The target was an anti-sigma factor antagonist from Micrococcales.

Target sequence: MDTPLATLRPTPSAEVHTSPSHTILTLRGEIDAASAPDFAAAVTAAEQAARPTTVHAGAVTFMDSSGIALLARLATRTPGRLRLVDPPEVVQFLLSVTRIGDMVEIVAGGDSAT

Starting antibody Fv, numbered sequentially along each chain: VH: QVQLVQSGAEVKKPGSSVKVSCKASGGIFSDYAISWVRQAPGQGLEWMGWILPFNGGTNYAQKFQGRVIITADESSNTAYMELNSLKSEDTAVYYCAKGLDDDDGLIALDLFNGLEIWGQGTMVTVSS VL: DIVLTQTPLSLPVSLGDQASISCRSSQSLPSRSAYNYRHWYLQKPGQSPKLLIYKASNRASGVPDRFSGSGSGTDFTLKISRVEAEDLGVYFCSQVPFYGIRTFGAGTKLELK

Predicted structure:
């Protein structure tokens, strides 16, 4: 039971799955300037696919202005309104205090189950 | 180049209310996050809350929840802080302040940054 | 509520001394990057506070390089390598954790012996 608090934090990561009609981007851990390289390839792939995009944010543990900027890039460079699934309270707060919140649709995780 | 100019000193009786104004010049007012900070004589700094003029969103320090109302008027580039049910311990200089701009150009996120631009302060004295 | 404990409350110095002021947060934050939102201010008599250090270690415009900020975990420090007369006044630490809530330390008066 001597696990340090640092080992309880998810490793920042991103995963992209692109179909002919849709892109799903899954984000995990802290999203800030320090972790931005861990997300870069997946975010670029989602932008280049240029399809309606859904971001799964349920495993995000922290976000700062760098993370909000990534969401803004996705929202402006993919068609339709960017969908954001299960954003944690810290992400919802950042959306509420920026103009970016108007560019994003927040959805509950059960909506896309099957 | 951003400047914040506050209304003048006020003397109030206990139980009354005070409303301090903070007029901004320079920049785009709707992009600011305006914080209010007070300082009692000989004491430290105490954050009261902030407002985002673009949507009217506020957050208040728990100590002042229920007594403070912070508002903004975009047509006059002015923020206001109203403190109700005044007590003698509310005697203080009241400051409005704006944080440094965010590195990514997201002006509203300056509410996390250091407070760079301060108003001149408004002395509010509450005496019986 | 998060409390910032600032030490010392009074710091007598001679000009040319190195000075160090510490600030400790009552609670740990859930990520390392959240600790970046820590700031330092100097207030001289009769003046509004002036920003010295923002986001942990960045000097504000016009602040000399004898000022430096650092921190580890819940503890953060302001150092002045050689105190000058214009550095006298009251120093405040600050932290802005989640949700834009600002907390200030009680202040450290830097004064001549």
């Amino acid at each position: 039971m001597d696990t340090p608090l640092a080992t309880l934090r998810p490793t920042p990561s991103a995963e992209v799955h692109t179909s002919p009609s849709h892109t799903i981007l899954t984000l995990r851990g802290e999203i800030d300037a320090a972790s931005a390289p861990d997300f870069a390839a997946a975010v670029t792939a989602a932008e280049q696919a240029a399809r309606p995009t859904t971001v799964h944010a349920g495993a995000v543990t922290f976000m700062d202005s760098s993370g909000i900027a990534l969401l803004a890039r996705l929202a402006t460079r993919t068609p339709g309104r960017l969908r954001l699934v299960d954003p944690p309270e810290v992400v919802q707060f950042l959306l509420s205090v920026t103009r970016i919140g108007d560019m994003v649709e927040i959805v509950a995780g059960g909506d896309s189950a099957t | 180049q951003v400047q914040l100019v506050q209304s003048g000193a006020e003397v109030k009786k206990p139980g009354s209310s005070v409303k301090v104004s903070c007029k901004a010049s320079g920049g785009i007012f709707s992009d600011y996050a305006i914080s209010w900070v007070r300082q009692a004589p000989g004491q430290g700094l105490e954050w009261m809350g902030w407002i985002l003029p673009f949507n009217g969103g506020t957050n208040y320090a728990q100590k002042f929840q229920g007594r403070v109302i912070i508002t903004a008027d975009e047509s006059s580039n002015t923020a206001y802080m109203e403190l109700n049910s005044l007590k003698s311990e509310d005697t203080a200089v009241y400051y409005c302040a704006k944080g440094l701009d965010d590195d990514d150009g997201l002006i509203a996120l300056d509410l996390f940054n250091g407070l760079e631009i301060w108003g001149q302060g408004t002395m509010v004295t509450v005496s019986s | 509520d998060i409390v910032l404990t600032q030490t010392p409350l009074s710091l007598p110095v001679s000009l040319g001394d190195q000075a160090s002021i510490s600030c400790r947060s009552s609670q740990s934050l859930p990520s390392r990057s959240a600790y970046n939102y820590r700031h330092w201010y100097l207030q001289k008599p009769g003046q509004s506070p002036k920003l010295l250090i923002y986001k942990a270690s960045n000097r504000a415009s016009g602040v000399p390089d004898r000022f430096s900020g650092s921190g580890s975990g819940t503890d953060f420090t302001l150092k002045i390598s050689r105190v000058e007369a214009e550095d006298l006044g009251v120093y405040f630490c600050s932290q802005v954790p989640f949700y834009g809530i600002r907390t200030f330390g009680a202040g450290t008066k830097l004064e001549l012996k």

All structures and binding effects here were computed rather than measured, so they may be mistaken.

The VH Phe112→Tyr variant's predicted binding paralleled that of the starting design, which remained the running best. In CDR-H3, phenylalanine had rested against target Phe93 and Leu94, whereas tyrosine kept only Phe93. VL Phe98 also lost target Phe62 and Val90, at no evident cost.

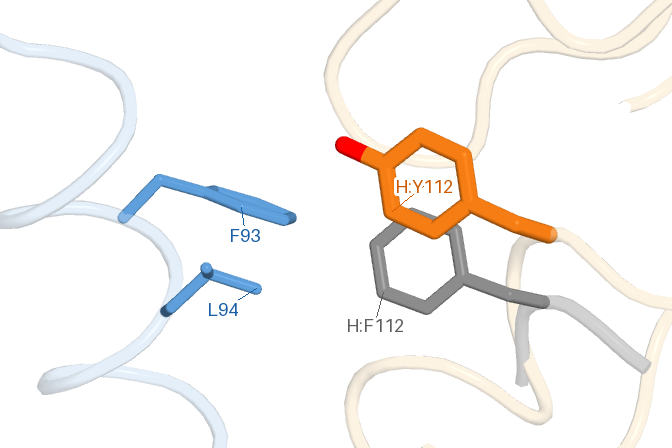
VH Phe112→Tyr, with the old side chain in gray, the new one in orange, and target Phe93 and Leu94 in blue. Throughout, dashed lines are the polar contacts of just the one model drawn; the description keeps to bonds found in a majority of the models.

Per the model, VH Phe112→Val with VL Tyr37→Ile probably impaired recognition of the target. Phe112 had covered target Phe93 and Leu94, while Tyr37 in CDR-L1 had grazed target Asp64. The variant could not be placed reliably, so its contacts were unknown, and either substitution could have been responsible.

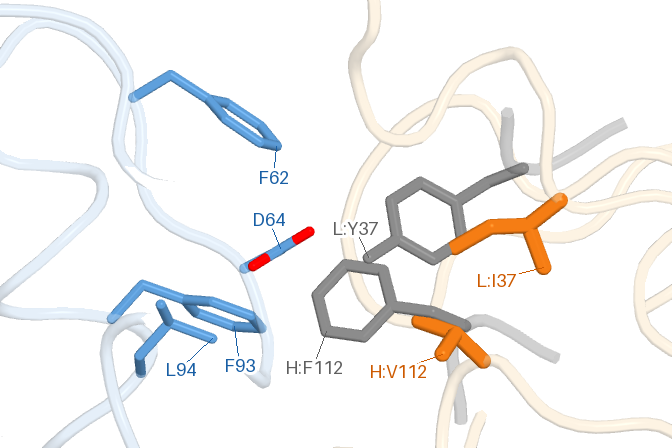
VH Phe112→Val and VL Tyr37→Ile with target Phe62, Asp64, Phe93 and Leu94.

In the VL Gly100→Leu variant, the binder's predicted hold was far weaker. This CDR-L3 glycine had lain just within reach of target Phe93, and no dependable binding arrangement emerged with leucine. Perhaps there was no room for a side chain, or the loop needed glycine's backbone freedom.

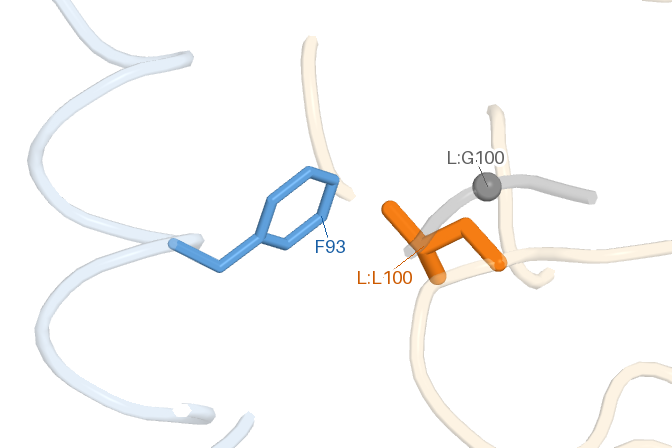
VL Gly100→Leu with target Phe93.

The VH Gly57→Lys variant outperformed the running best in modelled binding and replaced it. Glycine had made no lasting contact from CDR-H2, but lysine lay along target Ser96 and Val97, suggesting that its long hydrocarbon stem added useful packing. Elsewhere, VL Ser31 gained a hydrogen bond to target Glu30, and VL Arg32 a backbone hydrogen bond to the same residue.

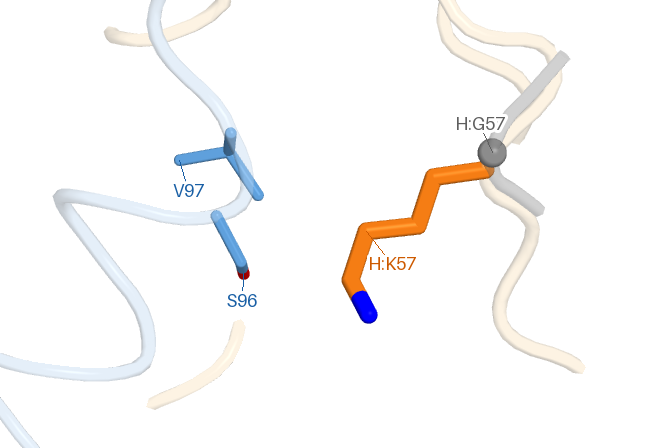
VH Gly57→Lys with target Ser96 and Val97.

According to the model, VH Leu52→Ile with VL Tyr99→Lys probably enhanced recognition, and both were carried forward. In CDR-H2, isoleucine met target Val97 as leucine had. In CDR-L3, lysine gave up tyrosine's contact with target Val90, kept Glu89 and Phe93, and formed a salt bridge to Glu89. VH Leu111 also reached target Phe93. The charge pairing looked favorable, but neither substitution could be credited alone.

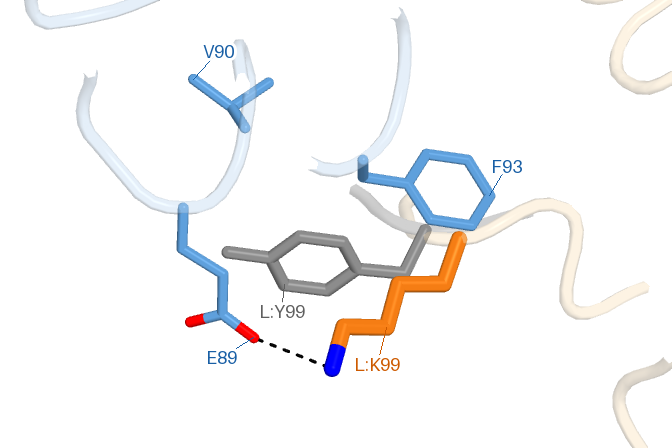
VL Tyr99→Lys with target Glu89, Val90 and Phe93.

With VH Leu106→Phe and VL Ser33→Tyr, the computed hold was essentially unchanged, so neither was kept. In CDR-H3, leucine had skimmed target Ser65 and Ala69, while phenylalanine settled against Ile68, Ala69 and Ile100. In CDR-L1, tyrosine retained target Phe62 but lost serine's hydrogen bond to Asp32. VL Arg32 gained salt bridges to target Glu30 and Asp32, and VL Ser31 left target Phe62. Gains and losses may have cancelled.

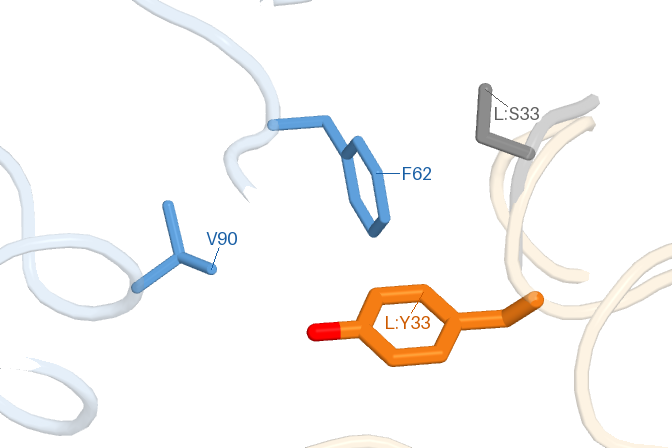
VL Ser33→Tyr with target Phe62 and Val90, the old binder overlaid on the new pose.

The VH Asp104→Asn variant surpassed the running best in predicted binding and took its place. Aspartate in CDR-H3 had only brushed target Ser65, whereas asparagine sat against it and made a hydrogen bond. A neutral amide is cheaper to bury than a carboxylate, which may explain the gain. VH Leu106 and VH Leu109 picked up target Ile100 and Thr98, respectively, while VH Leu111 lost target Phe93.

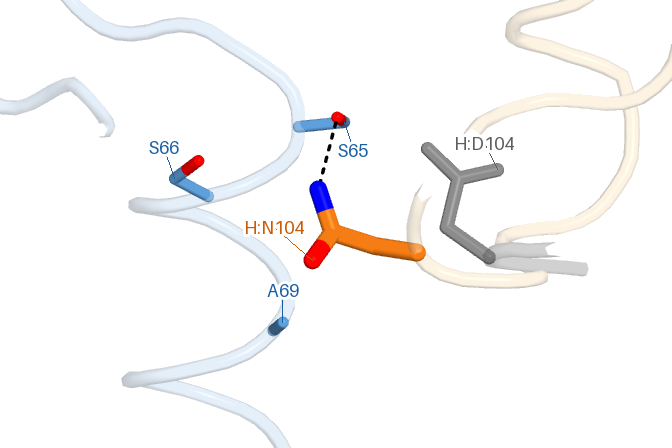
VH Asp104→Asn with target Ser65, Ser66 and Ala69.

Per the model, the reversion VL Lys99→Tyr probably left recognition intact, and lysine stayed. Tyrosine kept target Phe93 but lost Glu89 and its salt bridge. Meanwhile, VL Phe98 reached target Phe62, and VL Ser31 traded packing for a hydrogen bond at target Glu30. The salt bridge therefore seemed dispensable in this background.

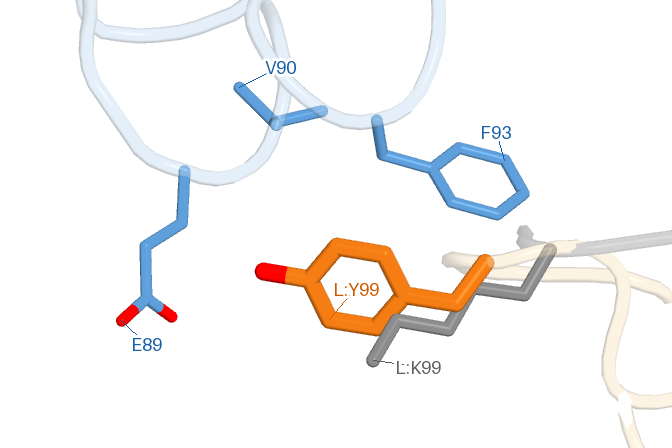
VL Lys99→Tyr with target Glu89, Val90 and Phe93.

In the VH Ile107→Pro variant, the expected hold was about the same, and the running best stood. Isoleucine in CDR-H3 had leaned on target Arg99, while proline found no consistent partner, suggesting that this contact contributed little.

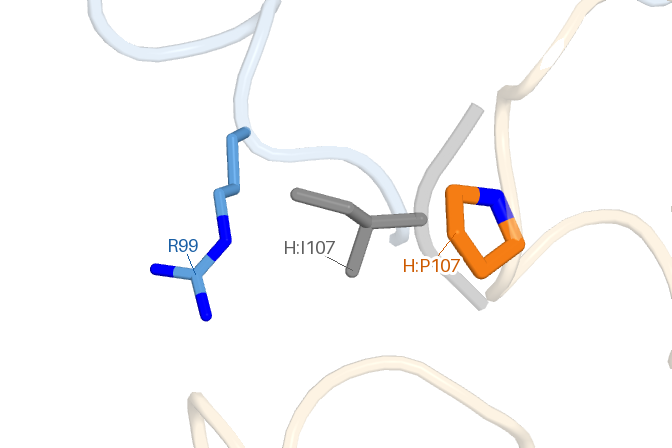
VH Ile107→Pro with target Arg99.

The variant combining VL Pro30→Arg and VL Phe98→Tyr matched the running best in modelled binding and was set aside. Proline's faint CDR-L1 contacts with target Arg9 and Glu30 disappeared with arginine, and tyrosine in CDR-L3 only grazed target Glu89, where phenylalanine had packed. Neither loss appeared to matter much.

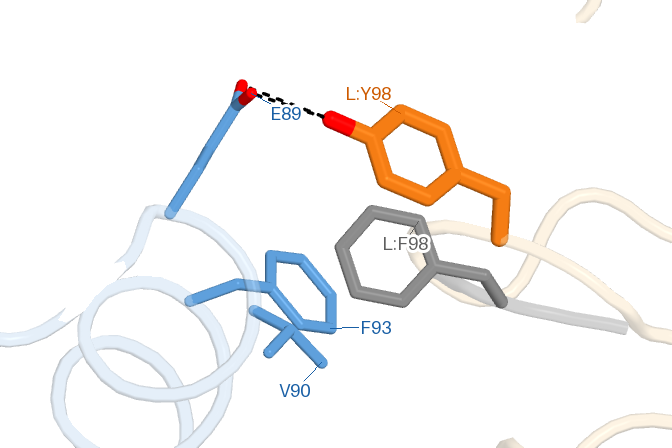
VL Phe98→Tyr with target Glu89, Val90 and Phe93.

The model indicated that VL Phe98→Arg with VL Gly100→Asn probably impaired recognition severely. Phenylalanine had contacted target Glu89 and glycine had lightly touched target Phe93, but neither replacement engaged the target steadily. The earlier leucine result made the loss of glycine a plausible cause, though arginine could have contributed.

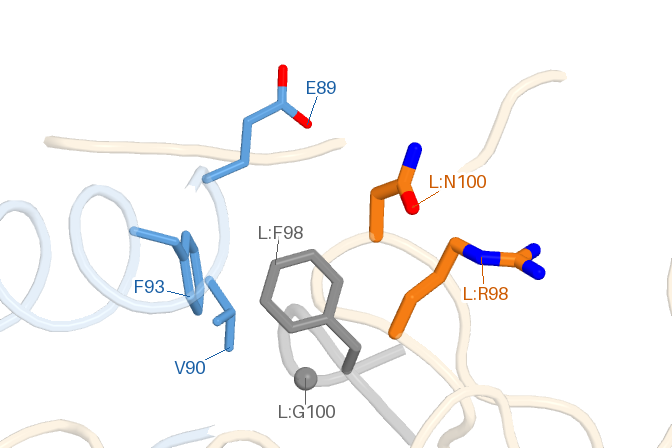
VL Phe98→Arg and VL Gly100→Asn with target Glu89, Val90 and Phe93.

With VL Pro30→Arg alone, the predicted hold was effectively unchanged, and proline stayed. This time a backbone hydrogen bond to target Arg9 replaced proline's glancing contacts. VL Ser31 switched from packing to hydrogen bonding at target Glu30, and VL Ser33 lost its packing against target Asp32, apparently an even exchange overall.

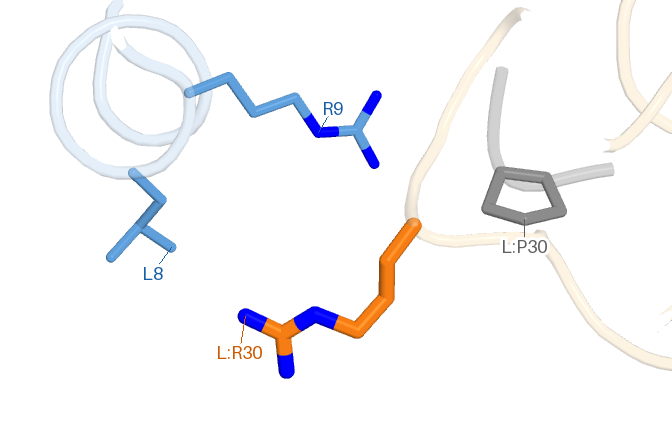
VL Pro30→Arg with target Leu8 and Arg9.

The variant carrying VH Leu111→Trp and VL Lys99→Trp fell far below the running best in computed binding. VH Trp111 in CDR-H3 kept target Val97, and VL Trp99 kept target Phe93 but lost Glu89. The binder shifted, taking VH Asn104 and VH Leu106 off target Ser65, while VH Ile107 met target Ile100 and VL Tyr37 hydrogen-bonded to target Asp64. One or both bulky rings may have forced the move.

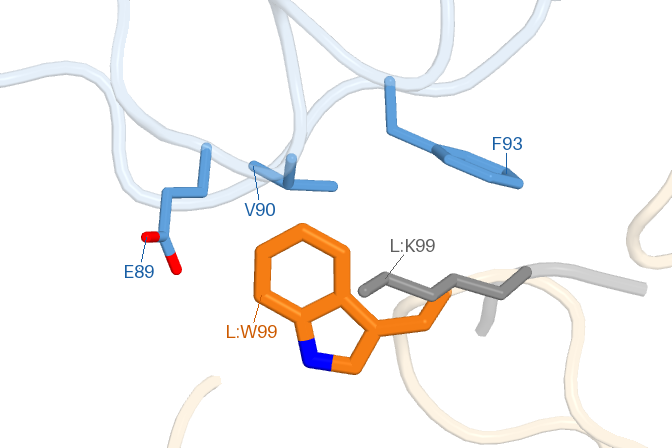
VL Lys99→Trp with target Glu89, Val90 and Phe93.

Per the model, VH Ser30→Ala probably preserved recognition, and the running best remained. Serine in CDR-H1 had hydrogen-bonded to target Arg99, which alanine scarcely reached. That bond may have been secondary to the salt bridge between neighboring VH Asp31 and the same arginine.

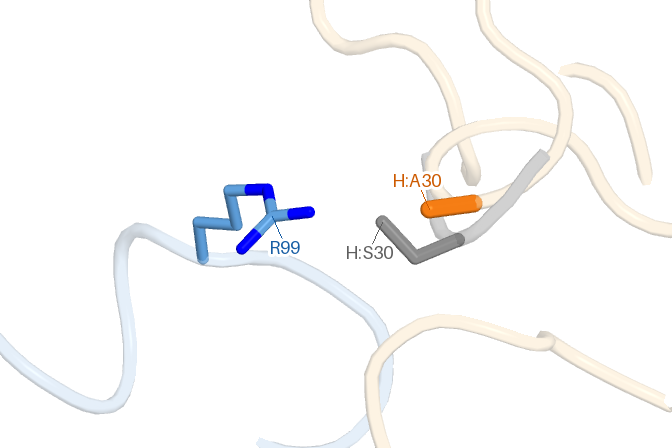
VH Ser30→Ala with target Arg99.

In the VH Trp50→Leu variant, the modelled hold was weaker. Tryptophan in CDR-H2 had pressed against target Phe93, and leucine, presumably too small, made no stable contact. VL Ser33 also lost packing against target Asp32. New contacts from VH Leu111 to target Phe93 and from VL Ala34 to target Phe62 evidently did not compensate.

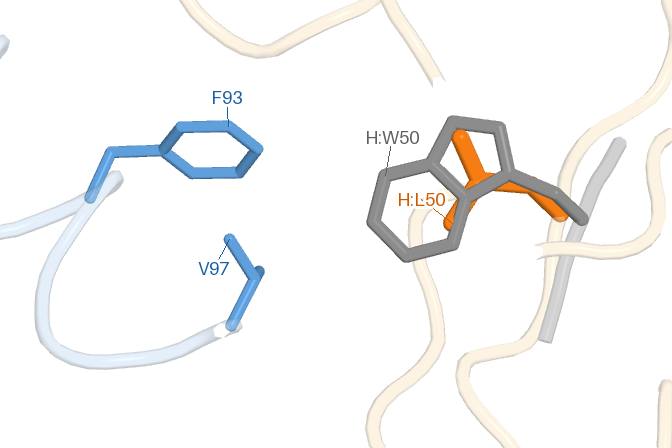
VH Trp50→Leu with target Phe93 and Val97.

The VH Leu111→Tyr variant underperformed the running best in predicted binding by a wide margin. Tyrosine kept leucine's contact with target Val97 and added Phe93, but VH Phe112 lost its own contact with that ring. Together with the tryptophan variant, this suggested that aromatic bulk here crowded the neighboring side chains.

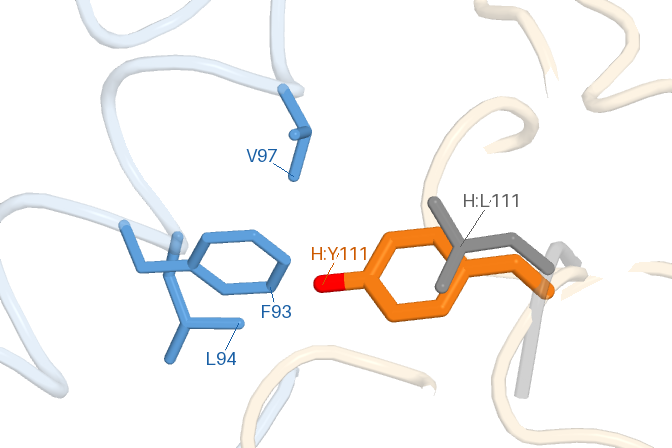
VH Leu111→Tyr with target Phe93, Leu94 and Val97.

The overall best design carried VH Leu52→Ile, VH Gly57→Lys, VH Asp104→Asn and VL Tyr99→Lys. It was predicted to bind far better than the start, with moderate confidence in its modelled interface.

Final sequence: VH: QVQLVQSGAEVKKPGSSVKVSCKASGGIFSDYAISWVRQAPGQGLEWMGWIIPFNGKTNYAQKFQGRVIITADESSNTAYMELNSLKSEDTAVYYCAKGLDDDNGLIALDLFNGLEIWGQGTMVTVSS VL: DIVLTQTPLSLPVSLGDQASISCRSSQSLPSRSAYNYRHWYLQKPGQSPKLLIYKASNRASGVPDRFSGSGSGTDFTLKISRVEAEDLGVYFCSQVPFKGIRTFGAGTKLELK

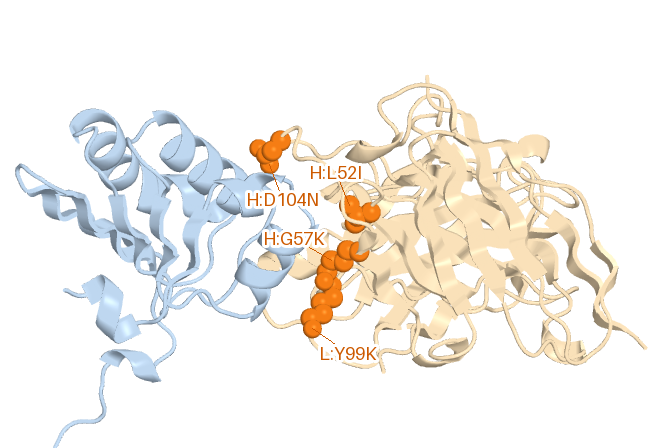
The whole final complex, with the target in pale blue, the binder in pale orange, and side chains that differ from the start as orange spheres.

Overall, the predictions favored a closely fitted hydrophobic surface over target Phe93, Leu94 and Val97. That meant a large aromatic at VH 50, phenylalanine or tyrosine at VH 112, and aliphatic side chains at VH 52 and VH 111. Around this core, they favored lysine at VH 57 along target Ser96 and Val97, and a neutral amide at VH 104 against target Ser65.

VH Asp31, VH Phe54 and VH Asn55 also engaged the target stretch from Ser96 to Arg99, but were never varied. VL 99 accepted lysine or tyrosine, and VH 30, VH 107 and VL 30 tolerated the substitutions tried. The predictions argued against shrinking VH Trp50, putting an aromatic at VH 111, or replacing VL Gly100.